# A Helical Minibinder on the Strands and Loops of an Iron–Sulfur Protein

## The target surface and the starting complex

An arginine stands in an exposed loop of this target, between a threonine and a proline, and offers a binder a positive charge to answer. Around it lie strand edges rich in open backbone, small alanine and serine surfaces, and an acidic stretch near the C-terminus. The target is a (2Fe-2S)-binding protein from Actinomycetes, possibly one domain of a longer chain.

Target sequence: MPVKVGKTKDIAPGQMQVVDVEGTTVNVANAQGHLYAFDDTCTHQGCSLARGKLDGITVTCPCHGSQFDVTSGAVLRGPATRPVRSWAVQIEREDVLVQTPDEK

The binder is a 90-residue helical minibinder, and its helices 3 and 4 form the interface.

Starting design, the first reference: DLREFEKAFKTKSDYYKTAKALLKRLKEMKKQGKASPNLDNLIPIVEHFLRYAEKHGGEDGKGSKSEAYQETVENYARVMRIHIRILKSQ

Computed backbone of the complex, before any changes:
């Protein structure tokens, strides 16, 4: 079931917001005009990616400098070795919704 | 046609080939005036997957062997599949 997490206008390009989605802290990022969602917890030691920097499609963790591709959660640079989980973003008019990852 | 792509990302088929065909289809939809925020969000995801797969599944590696690569590819497939479902529901 999609969860409304905000409005498109509330996340400007280059900004990230953190929302709770069914007990998971989810980062919603506006990378170059497109919205992407991913687990906010860095896979290295659990720092918040939203407290870091978003440059283009790259988010840099503030603690040890791990870098992730926000479109997929892919690791671009260690020390993290595992991707963060990506969530699908759905836009309905002005509303931003995220969908829990479909395991099936 | 979109239903076929959705199925392909579920069945662990050749995701690279599927994504190339999907990107072509999405760009055709945009040219046909079917642009939407959801279409515009999906296109970059597919483009980045193709670039990721080309970079990390390359010929010197004969396909990637790492768990991180495999996990990332499955994340892409899952996200693309769900976005296709969103487009179908519009």
């Amino acid at each position: 079931m999609p969860v409304k997490v905000g409005k498109t206008k509330d996340i400007a390009p280059g900004q990230m917001q953190v929302v709770d989605v069914e007990g998971t802290t989810v980062n919603v990022a506006n990378a170059q005009g497109h919205l992407y969602a991913f687990d906010d917890t860095c896979t290295h030691q659990g720092c918040s990616l939203a407290r870091g920097k978003l440059d283009g499609i790259t988010v840099t963790c503030p603690c040890h400098g791990s870098q992730f591709d926000v479109t997929s959660g892919a690791v671009l640079r260690g020390p993290a070795t595992r991707p963060v989980r990506s969530w699908a973003v759905q836009i309905e008019r002005e509303d931003v919704l995220v969908q829990t990852p479909d395991e099936k | 046609d979109l239903r076929e792509f959705e199925k392909a990302f579920k069945t662990k088929s050749d995701y690279y080939k599927t994504a190339k065909a999907l990107l072509k289809r999405l760009k055709e939809m945009k040219k046909q005036g079917k642009a939407s925020p959801n279409l515009d969000n999906l296109i970059p995801i597919v483009e980045h997957f193709l670039r990721y797969a080309e970079k990390h599944g390359g010929e010197d590696g004969k396909g990637s062997k790492s768990e991180a690569y495999q996990e990332t590819v499955e994340n892409y497939a899952r996200v693309m599949r769900i976005h296709i479902r969103i487009l179908k529901s519009q």

All structures and all changes in affinity described here are computed, not measured.

In the starting model, the binder's Glu71 pairs with the target's Arg82. Helix 3 lies along His34, Tyr36 and Ile91 of the target, while helix 4 runs from Ala74 to Asp102.

## Helix 4 ends and the His34 strand

Trial 1 combines three helix 4 mutations: lysine in place of Glu71, isoleucine in place of Val79 and glutamine in place of Ile86. In the reference, Glu71 forms a salt bridge with the target's Arg82 and packs against Pro83, Val79 rests on Ser86, and Ile86 covers Gln90 and Gln99.

Predicted affinity decreases sharply, and the reference stays. The model no longer places the binder with confidence, so no new contacts can be read. Lysine would set like charge against Arg82, a likely contributor, though the three mutations cannot be separated.

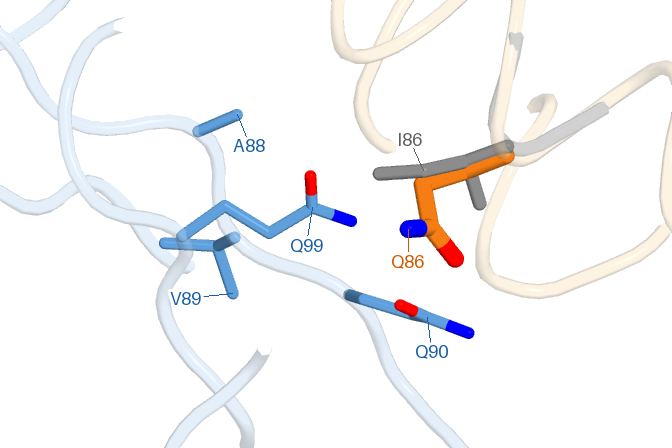
Glutamine (orange) in place of the binder's Ile86 (gray), laid onto the reference pose, with the target's Ala88, Val89, Gln90 and Gln99 in blue. These views use one predicted model apiece and draw its polar contacts as dashes; some don't hold up in repeat predictions, and the text doesn't count them.

Trial 2 places leucine at Ala21, glutamate at Pro44 and glutamine at His56. Only Pro44, on helix 3, touches the target beforehand, packing against His34.

Predicted affinity decreases, so the reference is unchanged. The binder adopts a different pose, in which Glu44 sits against Gly56 and close to the target's Asp55. Repulsion between these two acids may contribute; the other two positions make no steady contact before or after.

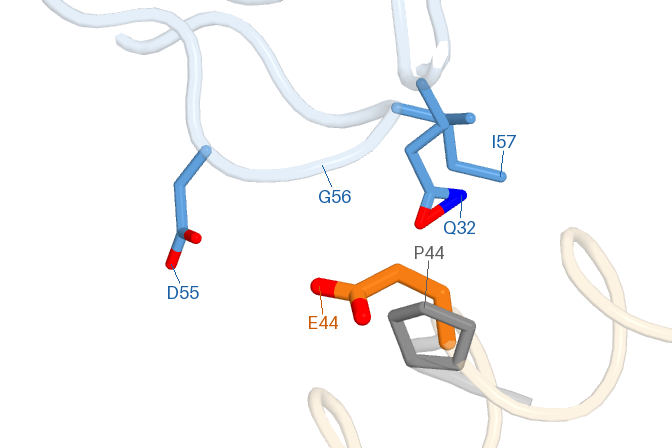
Glutamate in place of the binder's Pro44, with the old binder laid onto the new pose, near the target's Gln32, Asp55, Gly56 and Ile57.

Trial 3 is a single mutation on helix 3, glutamate in place of Asp40. The aspartate's backbone hydrogen-bonds to the target's His34.

Predicted affinity stays about level, and the reference is kept. Glu40 only grazes His34, while the binder's Ile45 gains contact with Thr71. The mutation keeps the charge and adds little length, which probably explains the small effect.

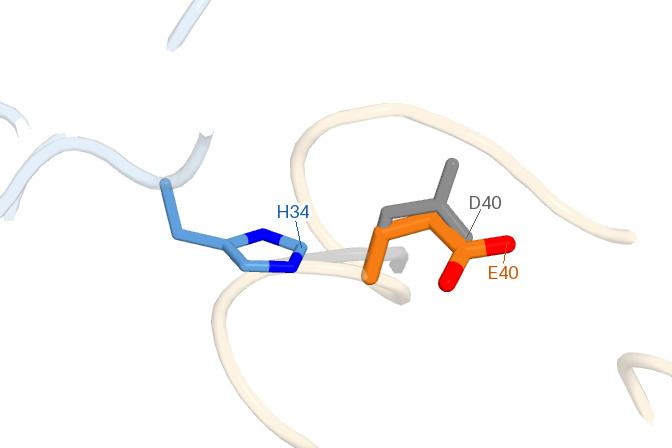
Glutamate in place of the binder's Asp40, beside the target's His34.

## Ile82 and the C-terminal acidic stretch

Trial 4 puts tyrosine in place of Ile82, a helix 4 residue that packs against the target's Ala88, Gln99 and Asp102.

The result is a large decrease in predicted affinity, and the reference remains. No reliable placement emerges from the model. A bulkier, partly polar ring may simply not fit where isoleucine did.

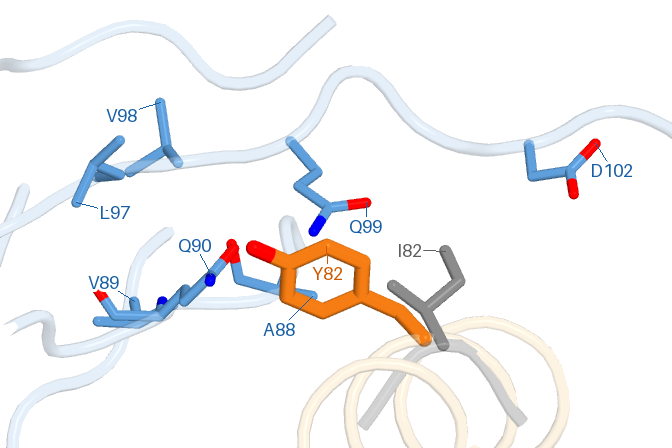
Tyrosine in place of the binder's Ile82, laid onto the reference pose, with the target's Ala88, Val89, Gln90, Leu97, Val98, Gln99 and Asp102.

Trial 5 returns to that position with valine in place of Ile82, together with alanine for Glu67 and serine for Arg81. Arg81 forms a salt bridge with the target's Asp102 and hydrogen-bonds to its backbone; Glu67 has no steady contact.

Predicted affinity is essentially unchanged, and the reference holds. Val82 still packs against Ala88 and Gln99, and now Pro101, while Ser81 only skims Glu103. Valine's similar apolar character may preserve the contact, and in this combination the loss of Arg81's charge shows no net cost.

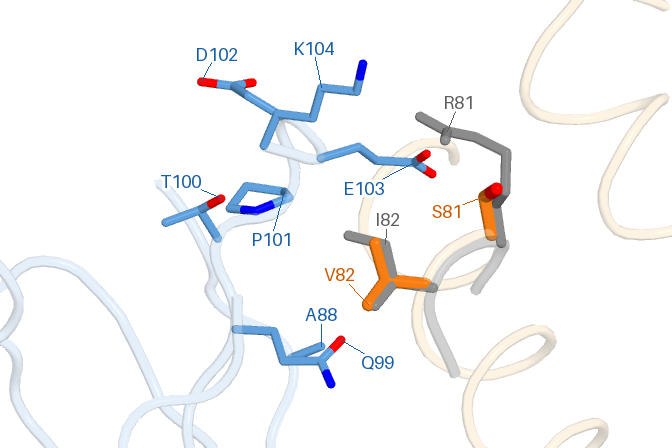
Valine in place of the binder's Ile82 and serine in place of Arg81, with the target's Ala88, Gln99, Thr100, Pro101, Asp102, Glu103 and Lys104.

## Pro44 and the Arg82 loop

Trial 6 tests threonine in place of Pro44, the helix 3 residue resting on the target's His34.

Predicted affinity decreases; the reference does not move. Thr44 brushes His34 and Tyr36. The binder's Asp40 loses its backbone bond to His34, Ile45 leaves Tyr36 and Arg81 leaves Asp102, although Arg85 gains a salt bridge with Glu103. The smaller, more polar side chain may cover this patch less well.

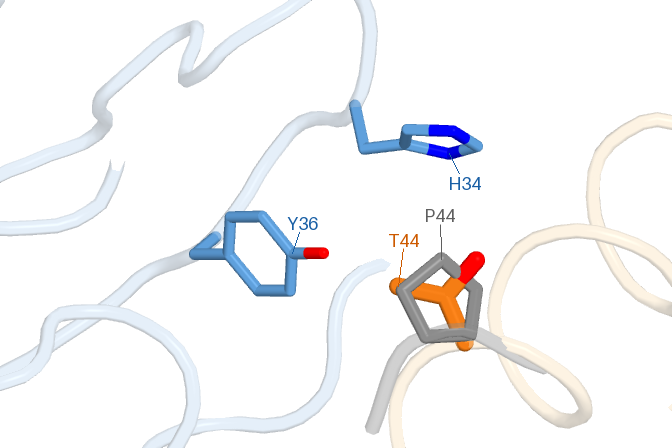
Threonine in place of the binder's Pro44, near the target's His34 and Tyr36.

Trial 7 sets tryptophan in place of Ala68, a helix 4 residue that lightly touches the target's Thr81 and Pro83.

Here too predicted affinity decreases, leaving the reference in place. Yet Trp68 packs against Thr81 and Arg82 and hydrogen-bonds to the backbone of Thr81. The contacts do not explain the result.

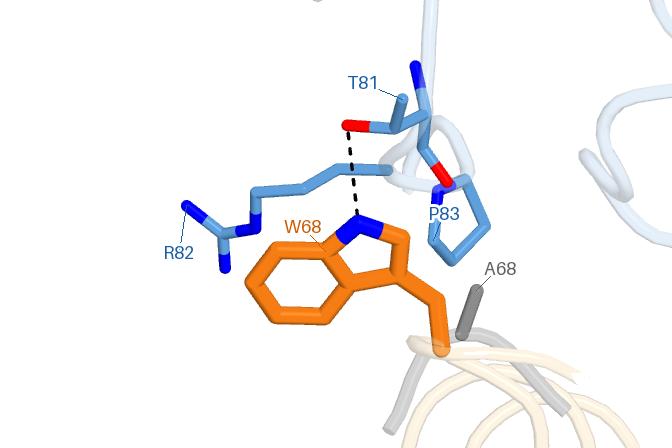
Tryptophan in place of the binder's Ala68, with the target's Thr81, Arg82 and Pro83.

Trial 8 joins methionine for Asn41, tryptophan for Glu67 and valine for His83. Asn41 hydrogen-bonds to the backbone of the target's Leu35; His83 does the same at Val89 and packs against Ala88. Glu67 makes no steady contact.

Predicted affinity falls a long way, and the reference survives. The pose is again too uncertain to read. Methionine and valine cannot replace the side-chain hydrogen bonds, which may matter, but the three effects remain entangled.

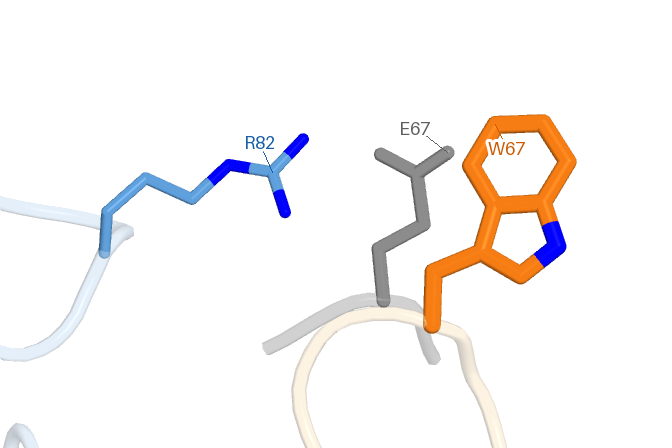
Tryptophan in place of the binder's Glu67, laid onto the reference pose, near the target's Arg82.

## The length of helix 4

Trial 9 replaces Asn75 with isoleucine. The asparagine, midway along helix 4, hydrogen-bonds to the backbone of the target's Val84.

A steep decrease in predicted affinity follows, and the reference stands. Ile75 packs against Pro83, but the binder's Thr72, Val79 and Ile82 lose contacts with Ala74, Ser86 and Asp102. Isoleucine cannot make the lost hydrogen bond, a probable part of the cost.

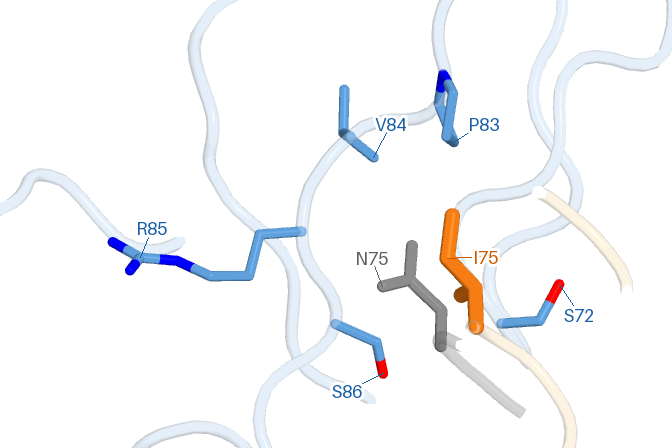
Isoleucine in place of the binder's Asn75, with the target's Ser72, Pro83, Val84, Arg85 and Ser86.

Trial 10 isolates tryptophan in place of Glu67, which has no steady partner on the target.

Predicted affinity decreases, and the reference is retained. Trp67 finds no steady partner either; instead, Asn75 loses its bond to Val84 and Arg81 its salt bridge with Asp102. The large side chain may disturb its surroundings, though the contacts do not show how.

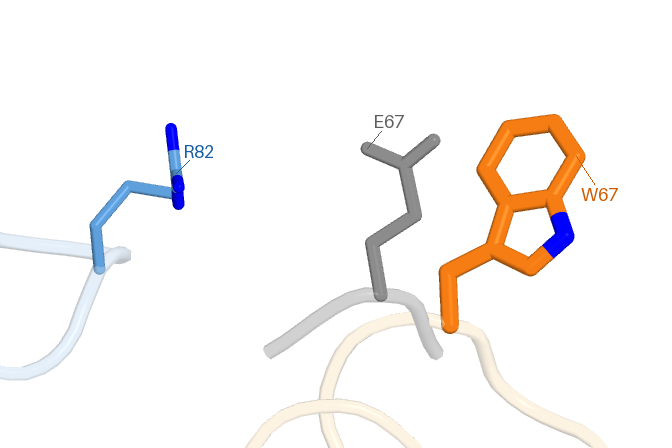
Tryptophan in place of the binder's Glu67, near the target's Arg82.

Trial 11 combines leucine for Asn75, tryptophan for Ile82 and leucine for His83, altering two backbone hydrogen-bonding residues and the apolar one between them in position.

Predicted affinity again decreases greatly, without changing the reference. Leu75 packs against the target's Pro83 and Arg85, Trp82 against Ala88, Gln99 and Glu103, and Leu83 merely grazes Val89. The binder's Arg81 and Arg85 both lose Asp102. Added apolar surface apparently does not repay the missing polar contacts, but no single mutation can be blamed.

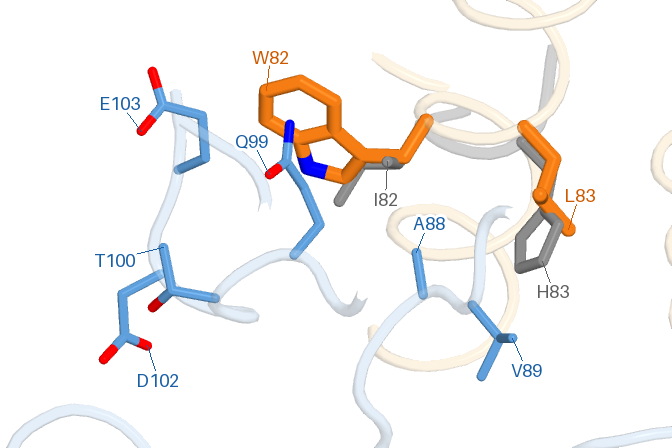
Tryptophan in place of the binder's Ile82 and leucine in place of His83, with the target's Ala88, Val89, Gln99, Thr100, Asp102 and Glu103.

Trial 12 introduces phenylalanine in place of Arg85, which forms a salt bridge with the target's Asp102.

Predicted affinity barely changes, and the reference is kept. Phe85 has no steady contact, and Ile82 no longer touches Asp102. The binder's Arg81 still pairs with that acid, which may soften the loss.

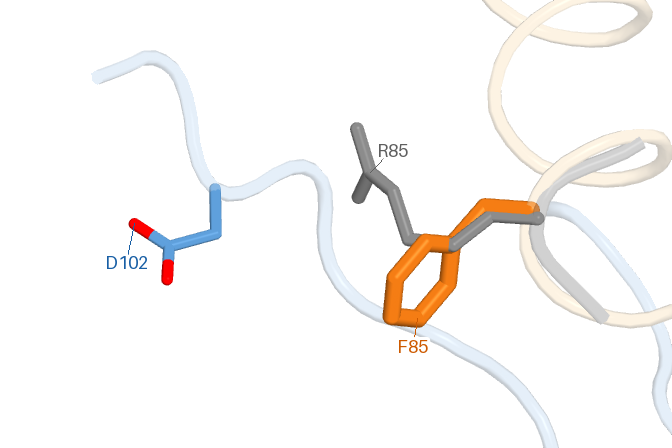
Phenylalanine in place of the binder's Arg85, near the target's Asp102.

Trial 13 substitutes glycine for Ile86, which packs against the target's Gln90 and Gln99.

With this mutation predicted affinity decreases, and the reference persists. Gly86 scarcely meets Gln90, and Arg81 loses its salt bridge with Asp102. Glycine has no side chain to cover the surface, a plausible reason.

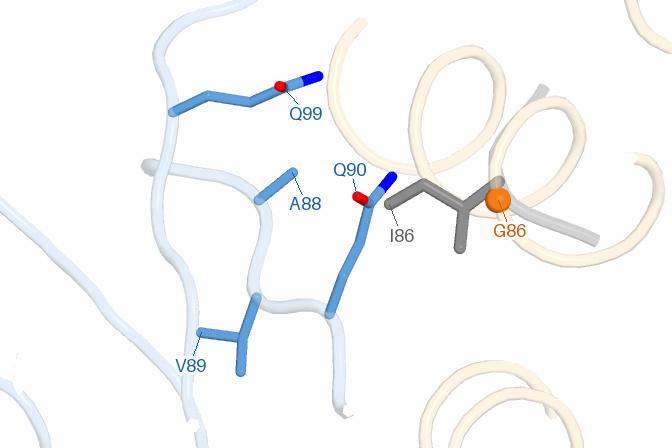
Glycine in place of the binder's Ile86, with the target's Ala88, Val89, Gln90 and Gln99.

## Both helices across the strand edge and loops

Trial 14 brings together glutamine for Asn41, methionine for Phe49 and serine for Ile82. Asn41 bonds to the backbone of Leu35, Ile82 packs against Ala88, Gln99 and Asp102, and Phe49 has no steady contact.

Predicted affinity increases, and this triple mutant becomes the reference. Gln41 keeps the bond to Leu35 and also packs against His34, Leu35 and Ile91; Ser82 only touches Ala88 lightly, and Met49 remains without a partner. Glutamine's extra length may help, but the gain belongs to the set.

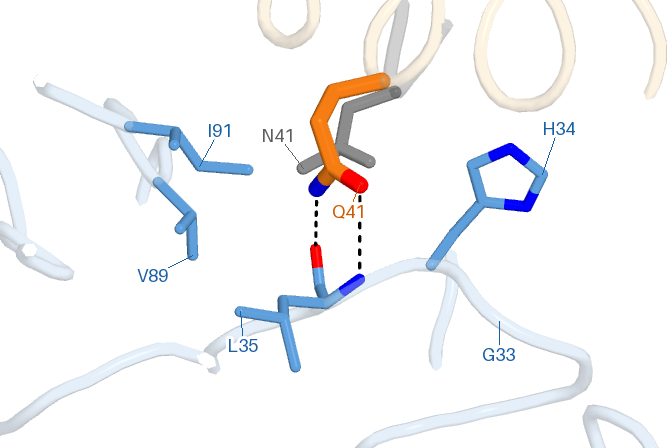
Glutamine in place of the binder's Asn41, with the target's Gly33, His34, Leu35, Val89 and Ile91.

Trial 15 applies aspartate for Asn75, glutamine for Arg78 and lysine for Arg81 to the new reference. There, Asn75 bonds to the backbones of Ser72 and Val84, Arg78 packs against Asp102, and Arg81 forms a salt bridge with it.

Predicted affinity decreases, so the trial 14 design remains the reference. Asp75 gains a salt bridge with the target's Arg82 and packs against its Arg85, to which Gln78 hydrogen-bonds while resting on Pro101. Lys81 has no steady contact. The pose shifts: Asn38 and Gln41 bond to the backbone of Val89 and Ile45 meets Ser72, but Pro37 and Asn38 leave Ile91. Opposite charges do meet at Arg82, yet the contacts do not settle why the whole is worse.

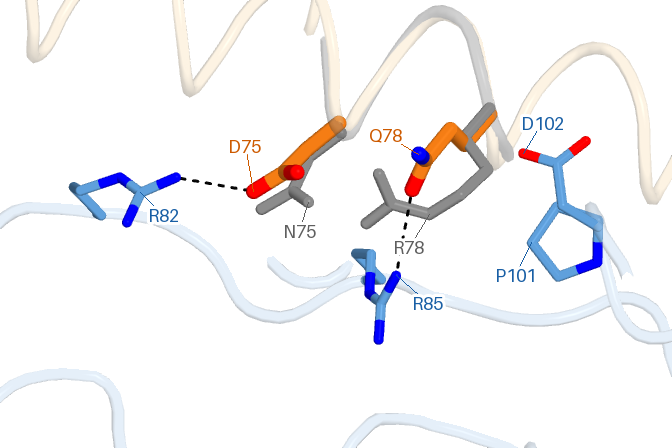
Aspartate in place of the binder's Asn75 and glutamine in place of Arg78, with the old binder laid onto the new pose, near the target's Arg82, Arg85, Pro101 and Asp102.

Trial 16 makes one change, phenylalanine in place of Tyr76. The tyrosine hydrogen-bonds to the target's Thr71 and Ser72 and packs against Ser72.

Predicted affinity increases, and the mutant becomes the reference. Phe76 has no steady contact. Gln41 switches its bond from the backbone of Leu35 to that of Val89 and leaves Leu35's surface, Val79 gains Ala88, and Asp40 loses its backbone bond to His34. Removing a polar hydroxyl may lower the cost of burial, but the contacts alone do not establish this.

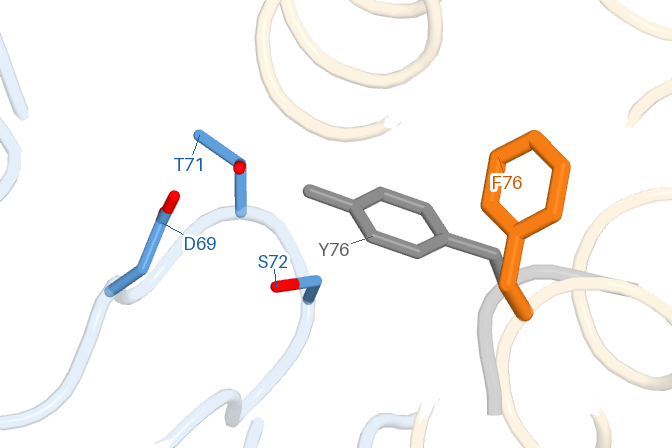
Phenylalanine in place of the binder's Tyr76, with the target's Asp69, Thr71 and Ser72.

Trial 17 adds arginine for Tyr52, leucine for Ala68 and arginine for Thr72. Tyr52 and Thr72 both pack against the target's Ala74, while Ala68 lightly touches Thr81 and Pro83.

Predicted affinity drops steeply, and the trial 16 design remains the reference. Arg52 makes only faint contact with Asp69, Ala74, Val75 and Leu76; Arg72 still packs against Ala74, and Leu68 against Thr81 and Arg82. Gln41 returns from Val89 to Leu35, and Pro44 regains His34. Exchanging an aromatic ring for a charge beside alanine may be costly, though the trio hides each share.

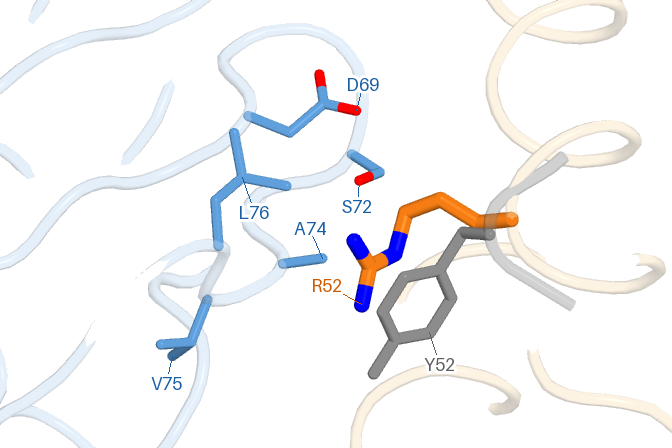
Arginine in place of the binder's Tyr52, with the target's Asp69, Ser72, Ala74, Val75 and Leu76.

The best design overall is therefore the trial 16 mutant. It carries Gln41, Met49, Phe76 and Ser82, and its predicted affinity is far higher than that of the starting design.

Final design: DLREFEKAFKTKSDYYKTAKALLKRLKEMKKQGKASPNLDQLIPIVEHMLRYAEKHGGEDGKGSKSEAYQETVENFARVMRSHIRILKSQ

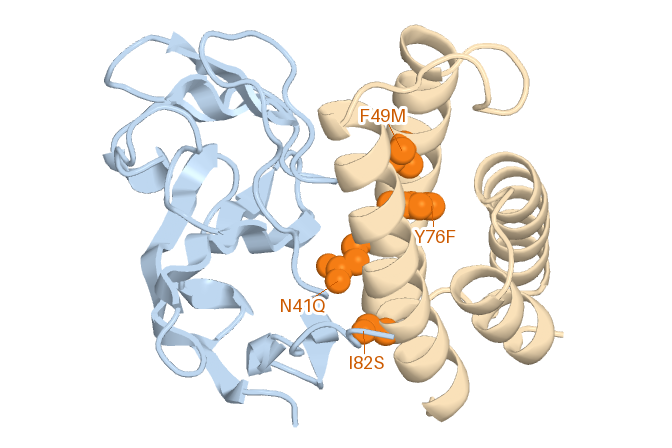
The whole final complex, with the target in pale blue, the binder in pale orange and the side chains that differ from the start as orange spheres.

## What this target wants from a binder

The predictions favor a helix 3 that follows the strand edge with polar and compact side chains. Position 41 suits a residue able to hydrogen-bond to the backbone of Leu35 or Val89; glutamine appears in the improved set, methionine in a failed one. Proline at 44 is favored over threonine, and glutamate there comes with a displaced pose. Tyr52 is worth keeping over Ala74, with some doubt because its replacement was tested only in company.

On helix 4, Glu71 complements the target's Arg82, and lysine there is best avoided, though it too was tested only in combination. Asn75 is favored over isoleucine, even though the final model shows no steady contact for it. Phenylalanine is preferred to tyrosine at 76. Position 82 tolerates small side chains, valine or serine, within combinations, whereas tyrosine is strongly disfavored and tryptophan appears only in a poor set. Ile86 should stay apolar and substantial, since glycine weakens the prediction.

Near Asp102, positive charge fits, but no single arginine looks indispensable: Arg85 can become phenylalanine with little predicted change. Finally, tryptophan at 67 or 68 is best avoided. At 68 it even gains contacts while predicted affinity falls, a reminder that more contact is not the same as better binding.